# Side-chain edits to a minibinder against a GatB/YqeY domain protein

A phenylalanine stands out from one helix of the target, a GatB/YqeY domain-containing protein from Katanobacteria. Around it lies a mostly helical site that also offers a tyrosine and a mixture of polar and charged side chains. The structures described here were modeled, and every effect on binding is a prediction drawn from them, not a measurement.

Target sequence: MLNKLKIALLKARKEKDALRVSVLGFLLSAIHNKEISLRGKDETFGDEHIAQVINTQIKQRKESIEQYTAGGRKDLADQETRELGVLEEISREYIQ

Starting minibinder, 92 residues: SKIIRVKVSQLEKEVEKNNIPEAQRIADELLAEVERQLAKAKKNEEKASKAEQMIQDVRQILAILAGAKPPLTEKQKEKIKKLLKQVLEQNQ

Computed backbone of the complex, before any changes:
Amino acid sequence: MLNKLKIALLKARKEKDALRVSVLGFLLSAIHNKEISLRGKDETFGDEHIAQVINTQIKQRKESIEQYTAGGRKDLADQETRELGVLEEISREYIQ
Amino acid sequence: SKIIRVKVSQLEKEVEKNNIPEAQRIADELLAEVERQLAKAKKNEEKASKAEQMIQDVRQILAILAGAKPPLTEKQKEKIKKLLKQVLEQNQ
Repeated sequence: MLNKLKIALLKARKEKDALRVSVLGFLLSAIHNKEISLRGKDETFGDEHIAQVINTQIKQRKESIEQYTAGGRKDLADQETRELGVLEEISREYIQ
Repeated sequence: SKIIRVKVSQLEKEVEKNNIPEAQRIADELLAEVERQLAKAKKNEEKASKAEQMIQDVRQILAILAGAKPPLTEKQKEKIKKLLKQVLEQNQ
């Protein structure tokens, strides 16, 4: 799973897909931090942790959309919605 | 960065005062500073990763402030404080 996400980032850069590059960058950074947090513990980093990171970022975007919508900030809610769409595509492709 | 530390302190004070407009202004300035640090990270993956995490934390604060009805609830204040603590931890 992790190697496929790194390949996806390289592909998004080659295609100049700025939104996908940004989302994959945030995602890979969070995955890296998750891996580090497990070092020295009796838990092995694996694909289930990557899925947890992806799902956490999906939840965060959904919460931000609700908050920006409630505050009348449709411009910011739309930006979060575009990022959510990319995360949901990644989830369907790599988690399922 | 001393700039991030100062802005985190200022933001926390305005949140405690329920001064949402000023808290939003300071949070916008904090986001701009963290984005500048991401741009300056060059190819340093550790610095870039820390800056990206700080950006995510500040974006969550901005969302809370945008959706808040004055005054901020205690739950909202506690979440903002937790996110600001995380920003300071990455700023090291």

The binder met the target with its third helix. Binder E52, I55 and Q56 rested against target F26, and binder A63 and A66 against target Y68. Between these groups, binder R59 formed salt bridges with target E80 and E83, close to the like charge of target R61. Each variant was made from, and compared with, the best design at that point, called the parent. All edits were to the binder.

## Q56V/R59Y

With Q56V/R59Y, the predicted affinity of the binder for the target fell sharply. In the parent, Q56 lay against target F26 and R59 paired with target E80 and E83. The variant could not be placed reliably, so its contacts were unknown. Tyrosine cannot form those salt bridges, but this pair could not show which edit was responsible, and neither was kept.

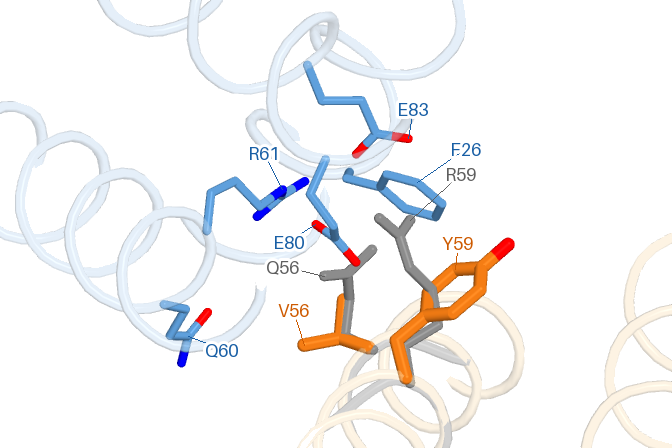
Q56V/R59Y superposed on the parent's pose near target F26, R61, E80 and E83, with old side chains in gray, new ones in orange and target residues in blue. Here and below, any dashes link polar atoms that lie close in one sampled model; the text goes by what most predictions agree on, which may be fewer bonds.

## R59L

In silico, R59L lowered affinity greatly and was discarded. Leucine is shorter than arginine and offers neither charge nor side-chain hydrogen bonds to target E80 and E83. No dependable model of the complex emerged, suggesting that the salt bridges had helped to fix the helix in place.

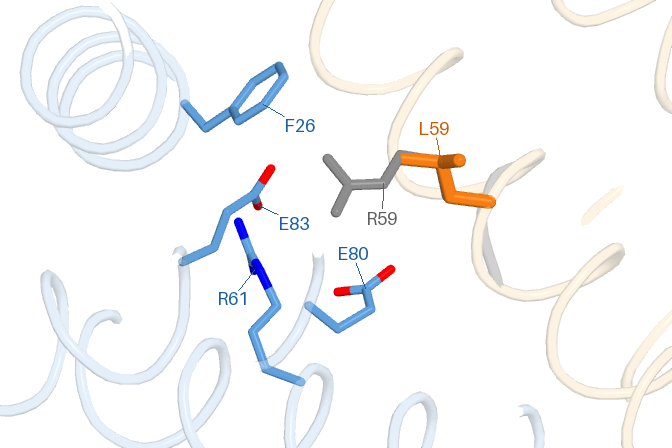
R59L superposed on the parent's pose, with target F26, R61, E80 and E83.

## R59F

R59F was expected to weaken binding severely, and the parent stood. The binder again had no well-defined position on the target. An aromatic ring supplied bulk, but apparently could not replace a positive charge beside the target's glutamates.

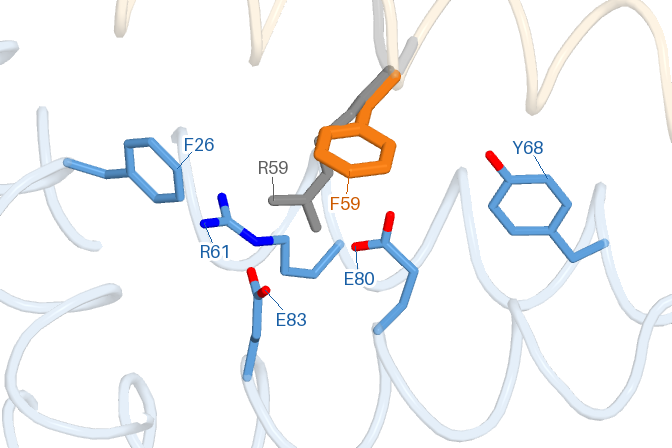
R59F superposed on the parent's pose, among target F26, R61, Y68, E80 and E83.

## S49L

The computed verdict on S49L was reduced binding, and the edit was dropped. Binder S49, at one end of the interface, had only grazed target S29 and N33. Leucine lay against S29 and was hydrogen-bonded to it through the backbone. These closer contacts did not explain the loss.

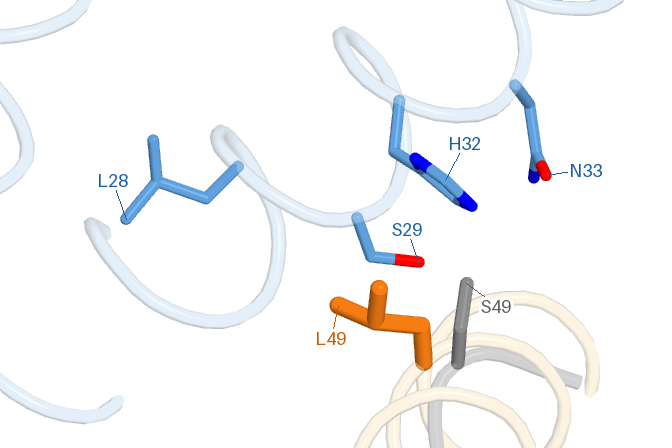
S49L beside target L28, S29, H32 and N33.

## E52D/A63M

E52D/A63M weakened modeled binding and was not retained. The shorter D52 gave up the glutamate's contacts with target F26 and S29 and merely brushed target S22. M63 still met target S64, Q67 and Y68, but without the backbone hydrogen bond that A63 had made to Y68. Elsewhere, binder I55 left target F26, while binder L62 reached target L76. Loosening around F26 may have caused the loss, though either edit could have brought that about.

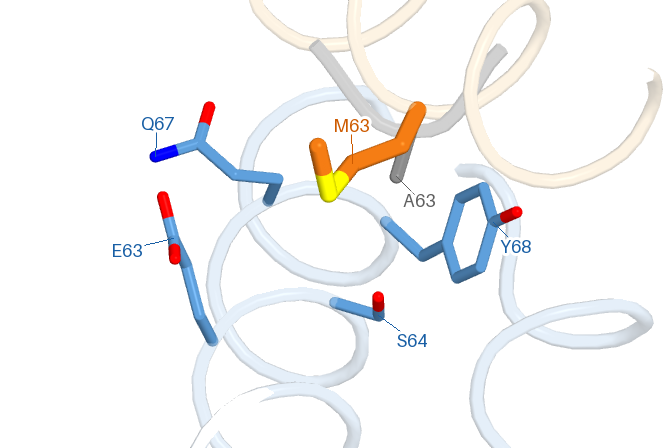
A63M, from the E52D/A63M variant, with target E63, S64, Q67 and Y68.

## Q60M

With Q60M, predicted affinity fell, and the parent was kept. Binder Q60 lay against the target's own Q60, and methionine did the same. The side chain became less polar without finding a new partner, and the contacts offered no clear reason for the decline.

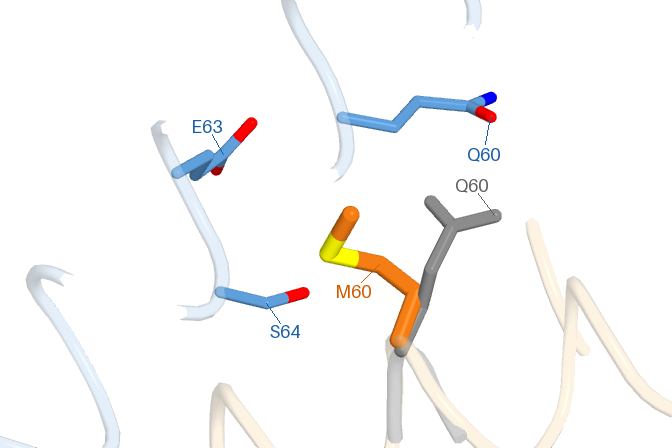
Q60M in the binder, facing target Q60, E63 and S64.

## Q60H/A63E

In silico, Q60H/A63E lowered affinity and was set aside. Binder H60 made no consistent contact where glutamine had met target Q60. E63 stayed against target S64, Q67 and Y68, exchanging the backbone hydrogen bond to Y68 for a hydrogen bond to S64. Binder R59 also lost its salt bridge to target E80. These losses plausibly outweighed the new bond, but could not be assigned to either edit.

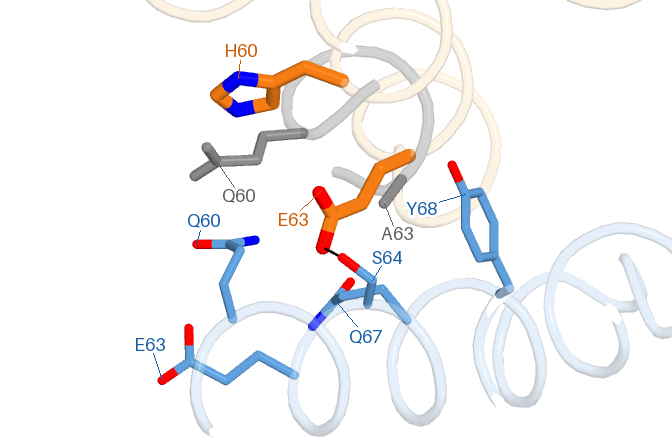
Q60H/A63E with target Q60, E63, S64, Q67 and Y68.

## R59Y

R59Y was expected to weaken binding greatly and was rejected. The arginine's pairing with target E80 and E83 gave way to a complex too uncertain to interpret. The tyrosine was thus enough to reproduce the outcome of Q56V/R59Y, leaving the effect of Q56V unknown.

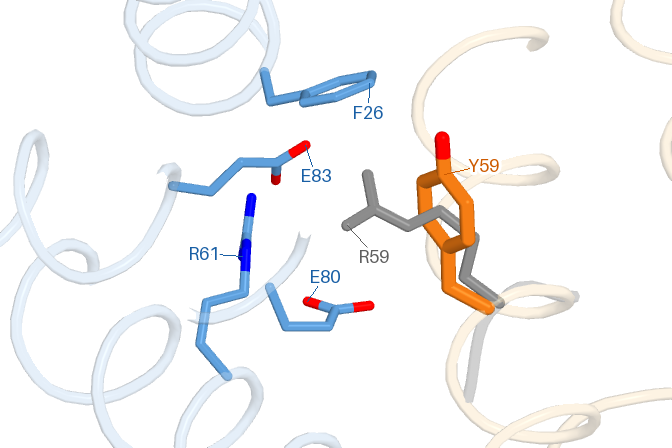
R59Y superposed on the parent's pose, beside target F26, R61, E80 and E83.

## Q53L

The computed verdict on Q53L was improved binding, and this variant became the parent. Glutamine had only skimmed target F26, S29, A30 and N33, whereas leucine settled against S29, A30 and N33. A branched hydrophobic side chain probably suited the shallow surface around the small serine and alanine, covering it without burying a polar amide.

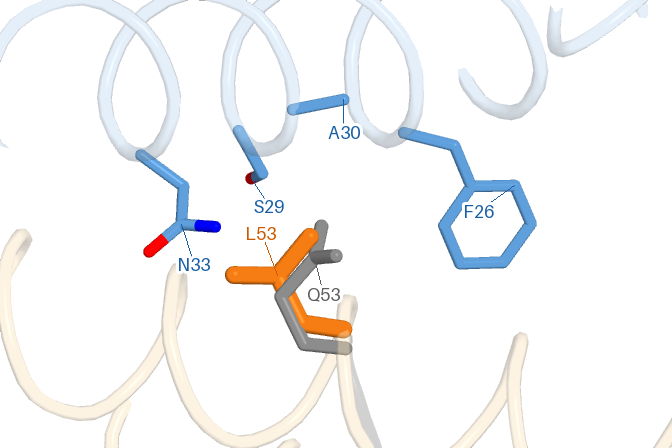
Q53L with target F26, S29, A30 and N33.

## E52D

E52D left modeled binding essentially unchanged and was not adopted. In the new parent, E52 touched target F26 and hydrogen-bonded to target S29. Aspartate preserved both interactions and also nestled against S29. This tolerance made A63M the likelier source of the loss in E52D/A63M, although the parents differed.

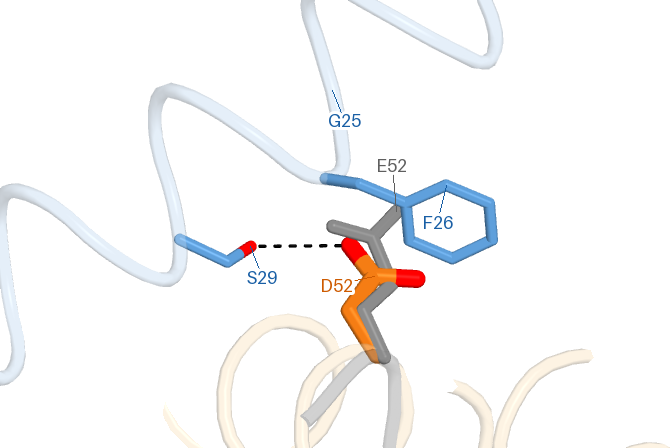
E52D beside target G25, F26 and S29.

## S49L/L62V

With S49L/L62V, predicted affinity dropped steeply, and both edits were discarded. The original residues had been peripheral, with S49 just reaching target S29 and H32, and L62 just reaching target Y68. The variant had no trustworthy placement, a result that such light contacts did not explain. S49L had been unfavorable in the earlier parent, but L62V was never examined alone.

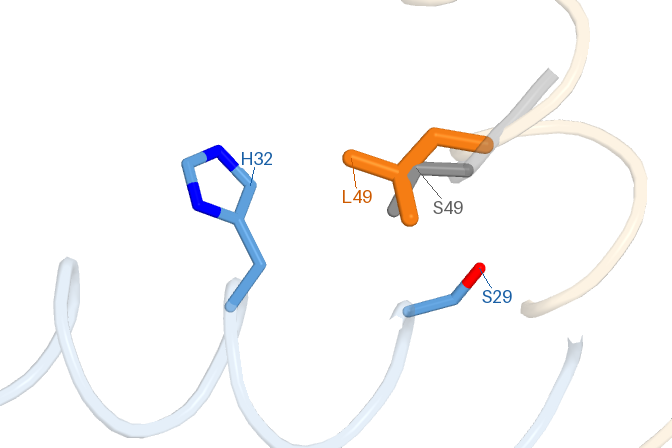
S49L, from the S49L/L62V variant, with target S29 and H32.

## R59F

In silico, R59F greatly lowered the affinity of the Q53L parent and was not kept. Here R59 made a backbone hydrogen bond to target Y68 as well as its salt bridges to target E80 and E83. With phenylalanine the binder's position became uncertain, so the added leucine had evidently not relieved the dependence on arginine.

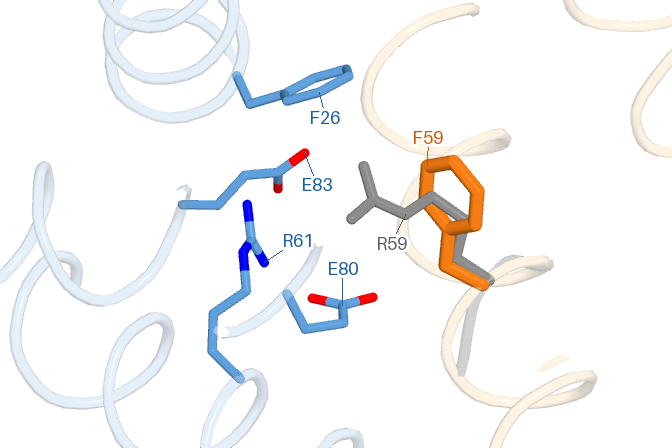
R59F superposed on the parent's pose, near target F26, R61, E80 and E83.

## A66V

A66V was expected to improve binding and was carried forward alongside Q53L. Alanine had touched only target Y68. Valine kept that contact and extended to target G71 and to R73 in the adjoining loop, while at the other end of the interface binder S49 gained a hydrogen bond to target S29. The extra methyl groups probably filled space beside the tyrosine, where the glycine left room for a close approach.

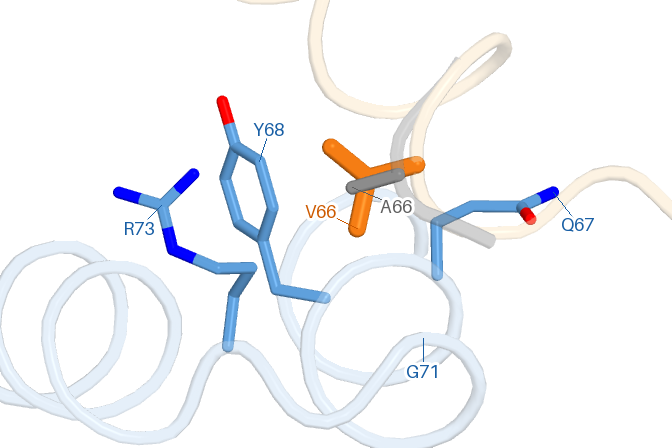
A66V with target Q67, Y68, G71 and R73.

## R59W/V66Y

The computed verdict on R59W/V66Y was much reduced binding, and the parent remained. The binder was modeled in a different orientation. W59 lay against target K6, L9, G25 and L28, away from the arginine's partners Y68, E80 and E83. Y66 met target A18, V21 and S22 in place of Y68, G71 and R73. Losing the arginine could have sufficed, given the earlier variants, so the effect of V66Y was unresolved.

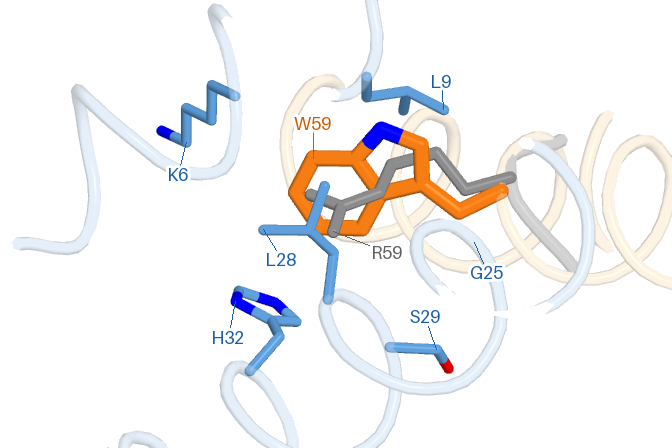
R59W, from the R59W/V66Y variant, with the old binder superposed on the new pose beside target K6, L9, G25, L28, S29 and H32.

## Q60L

Q60L left modeled binding about where it was and was not taken up. Leucine lay against target Q60 just as glutamine had. The binder's amide therefore seemed dispensable, although the contacts did not reveal why leucine was tolerated when methionine, in an earlier parent, was not.

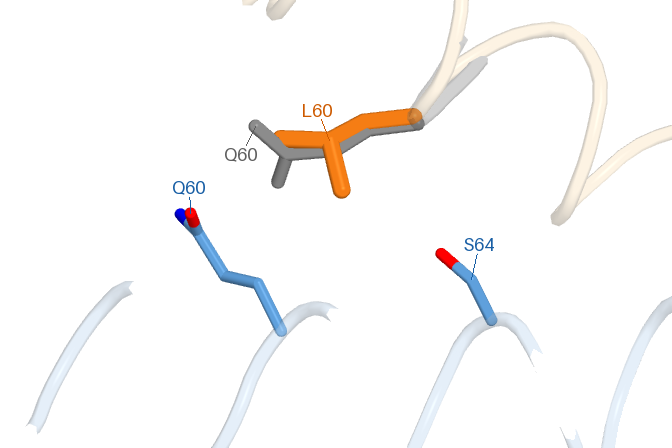
Q60L in the binder, opposite target Q60 and S64.

## R59Q

With R59Q, predicted affinity fell a long way, and arginine was retained. The backbone hydrogen bond to target Y68 survived, but the salt bridges to target E80 and E83 disappeared. Neither keeping a polar side chain nor removing the like charge near target R61 made up for this. Every replacement at binder position 59 had been neutral, which pointed to a need for positive charge, probably together with arginine's reach.

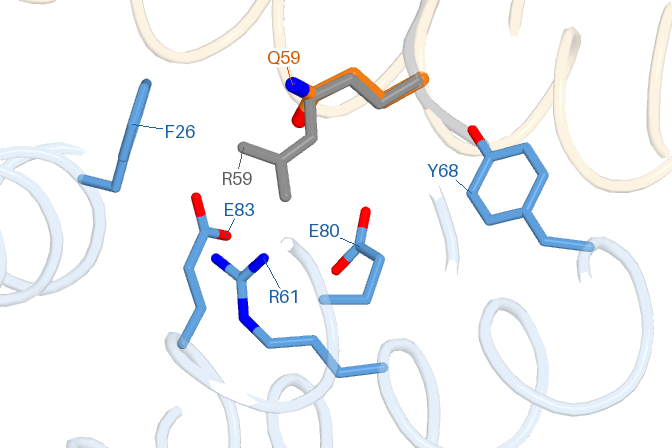
R59Q among target F26, R61, Y68, E80 and E83.

## L62K

In silico, L62K did not appreciably alter affinity, and the parent was unchanged. Lysine, like leucine, made only glancing contact with target Y68 and L76, probably leaving its charge in solvent. Binder R59 lost its backbone hydrogen bond to Y68 at little apparent cost, consistent with the salt bridges mattering more.

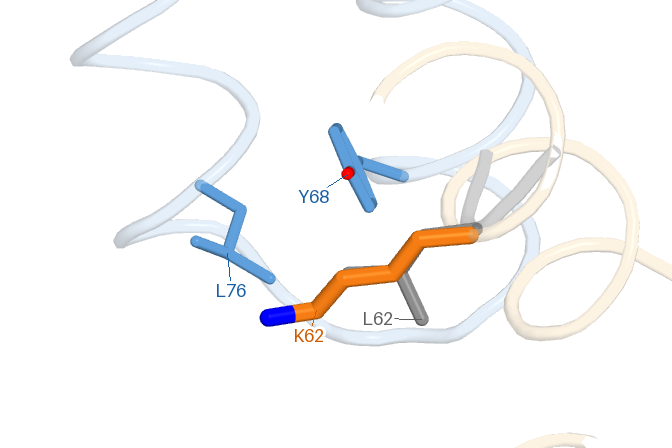
L62K beside target Y68 and L76.

## E52R/Q56L

E52R/Q56L was expected to improve binding, and both edits were kept. R52 maintained the glutamate's contacts with target G25 and F26 and lay against target S29 instead of hydrogen-bonding to it. L56 stayed on F26 but gave up the glutamine's hydrogen bonds to the F26 backbone and to target Q57. Binder L62 also closed onto target Y68. Better nonpolar cover of the phenylalanine, from leucine and the long stem of arginine, may have outweighed the lost bonds, but neither edit was isolated.

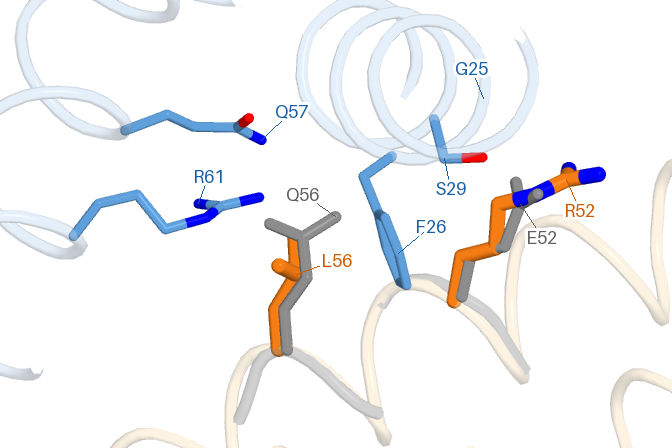
E52R/Q56L with target G25, F26, S29, Q57 and R61.

## The resulting design

The best design combined E52R, Q53L, Q56L and A66V. It was predicted to bind far better than the starting design, and its interface was modeled with confidence. That interface also included a salt bridge from binder D28, on the second helix, to target R73.

Final sequence: SKIIRVKVSQLEKEVEKNNIPEAQRIADELLAEVERQLAKAKKNEEKASKARLMILDVRQILAILVGAKPPLTEKQKEKIKKLLKQVLEQNQ

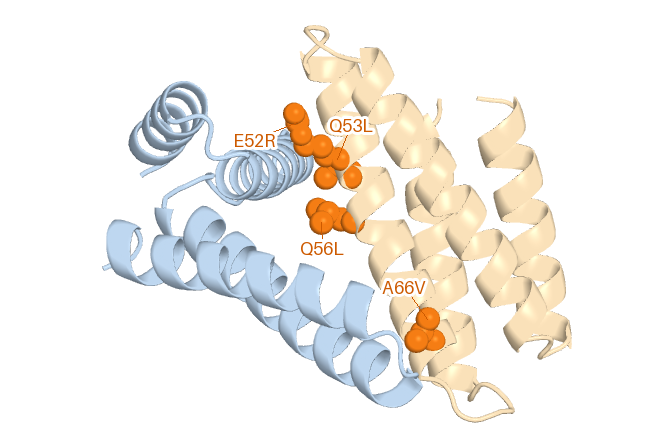
The whole final complex, with the target in pale blue, the binder in pale orange and the side chains that differ from the start as orange spheres.

## What the target asks of a binder

Above all, the predictions favored arginine at binder position 59, paired with target E80 and E83. Aliphatic, aromatic and neutral polar replacements all fared far worse.

On either side of this anchor they favored nonpolar contact. Leucine at binder position 53 suited target S29, A30 and N33. Binder R52, I55 and L56 covered target F26, with R52 and L56 supported only as a pair. Near target Y68, the preferred side chains were compact: valine at binder position 66 and alanine at 63, where larger residues appeared only in unfavorable double edits.

Binder position 60 accepted leucine and position 62 accepted lysine, neither with a predicted gain. The models argued against methionine at 60, against leucine in place of the small, polar S49, and most strongly against any edit that gave up the charge at 59.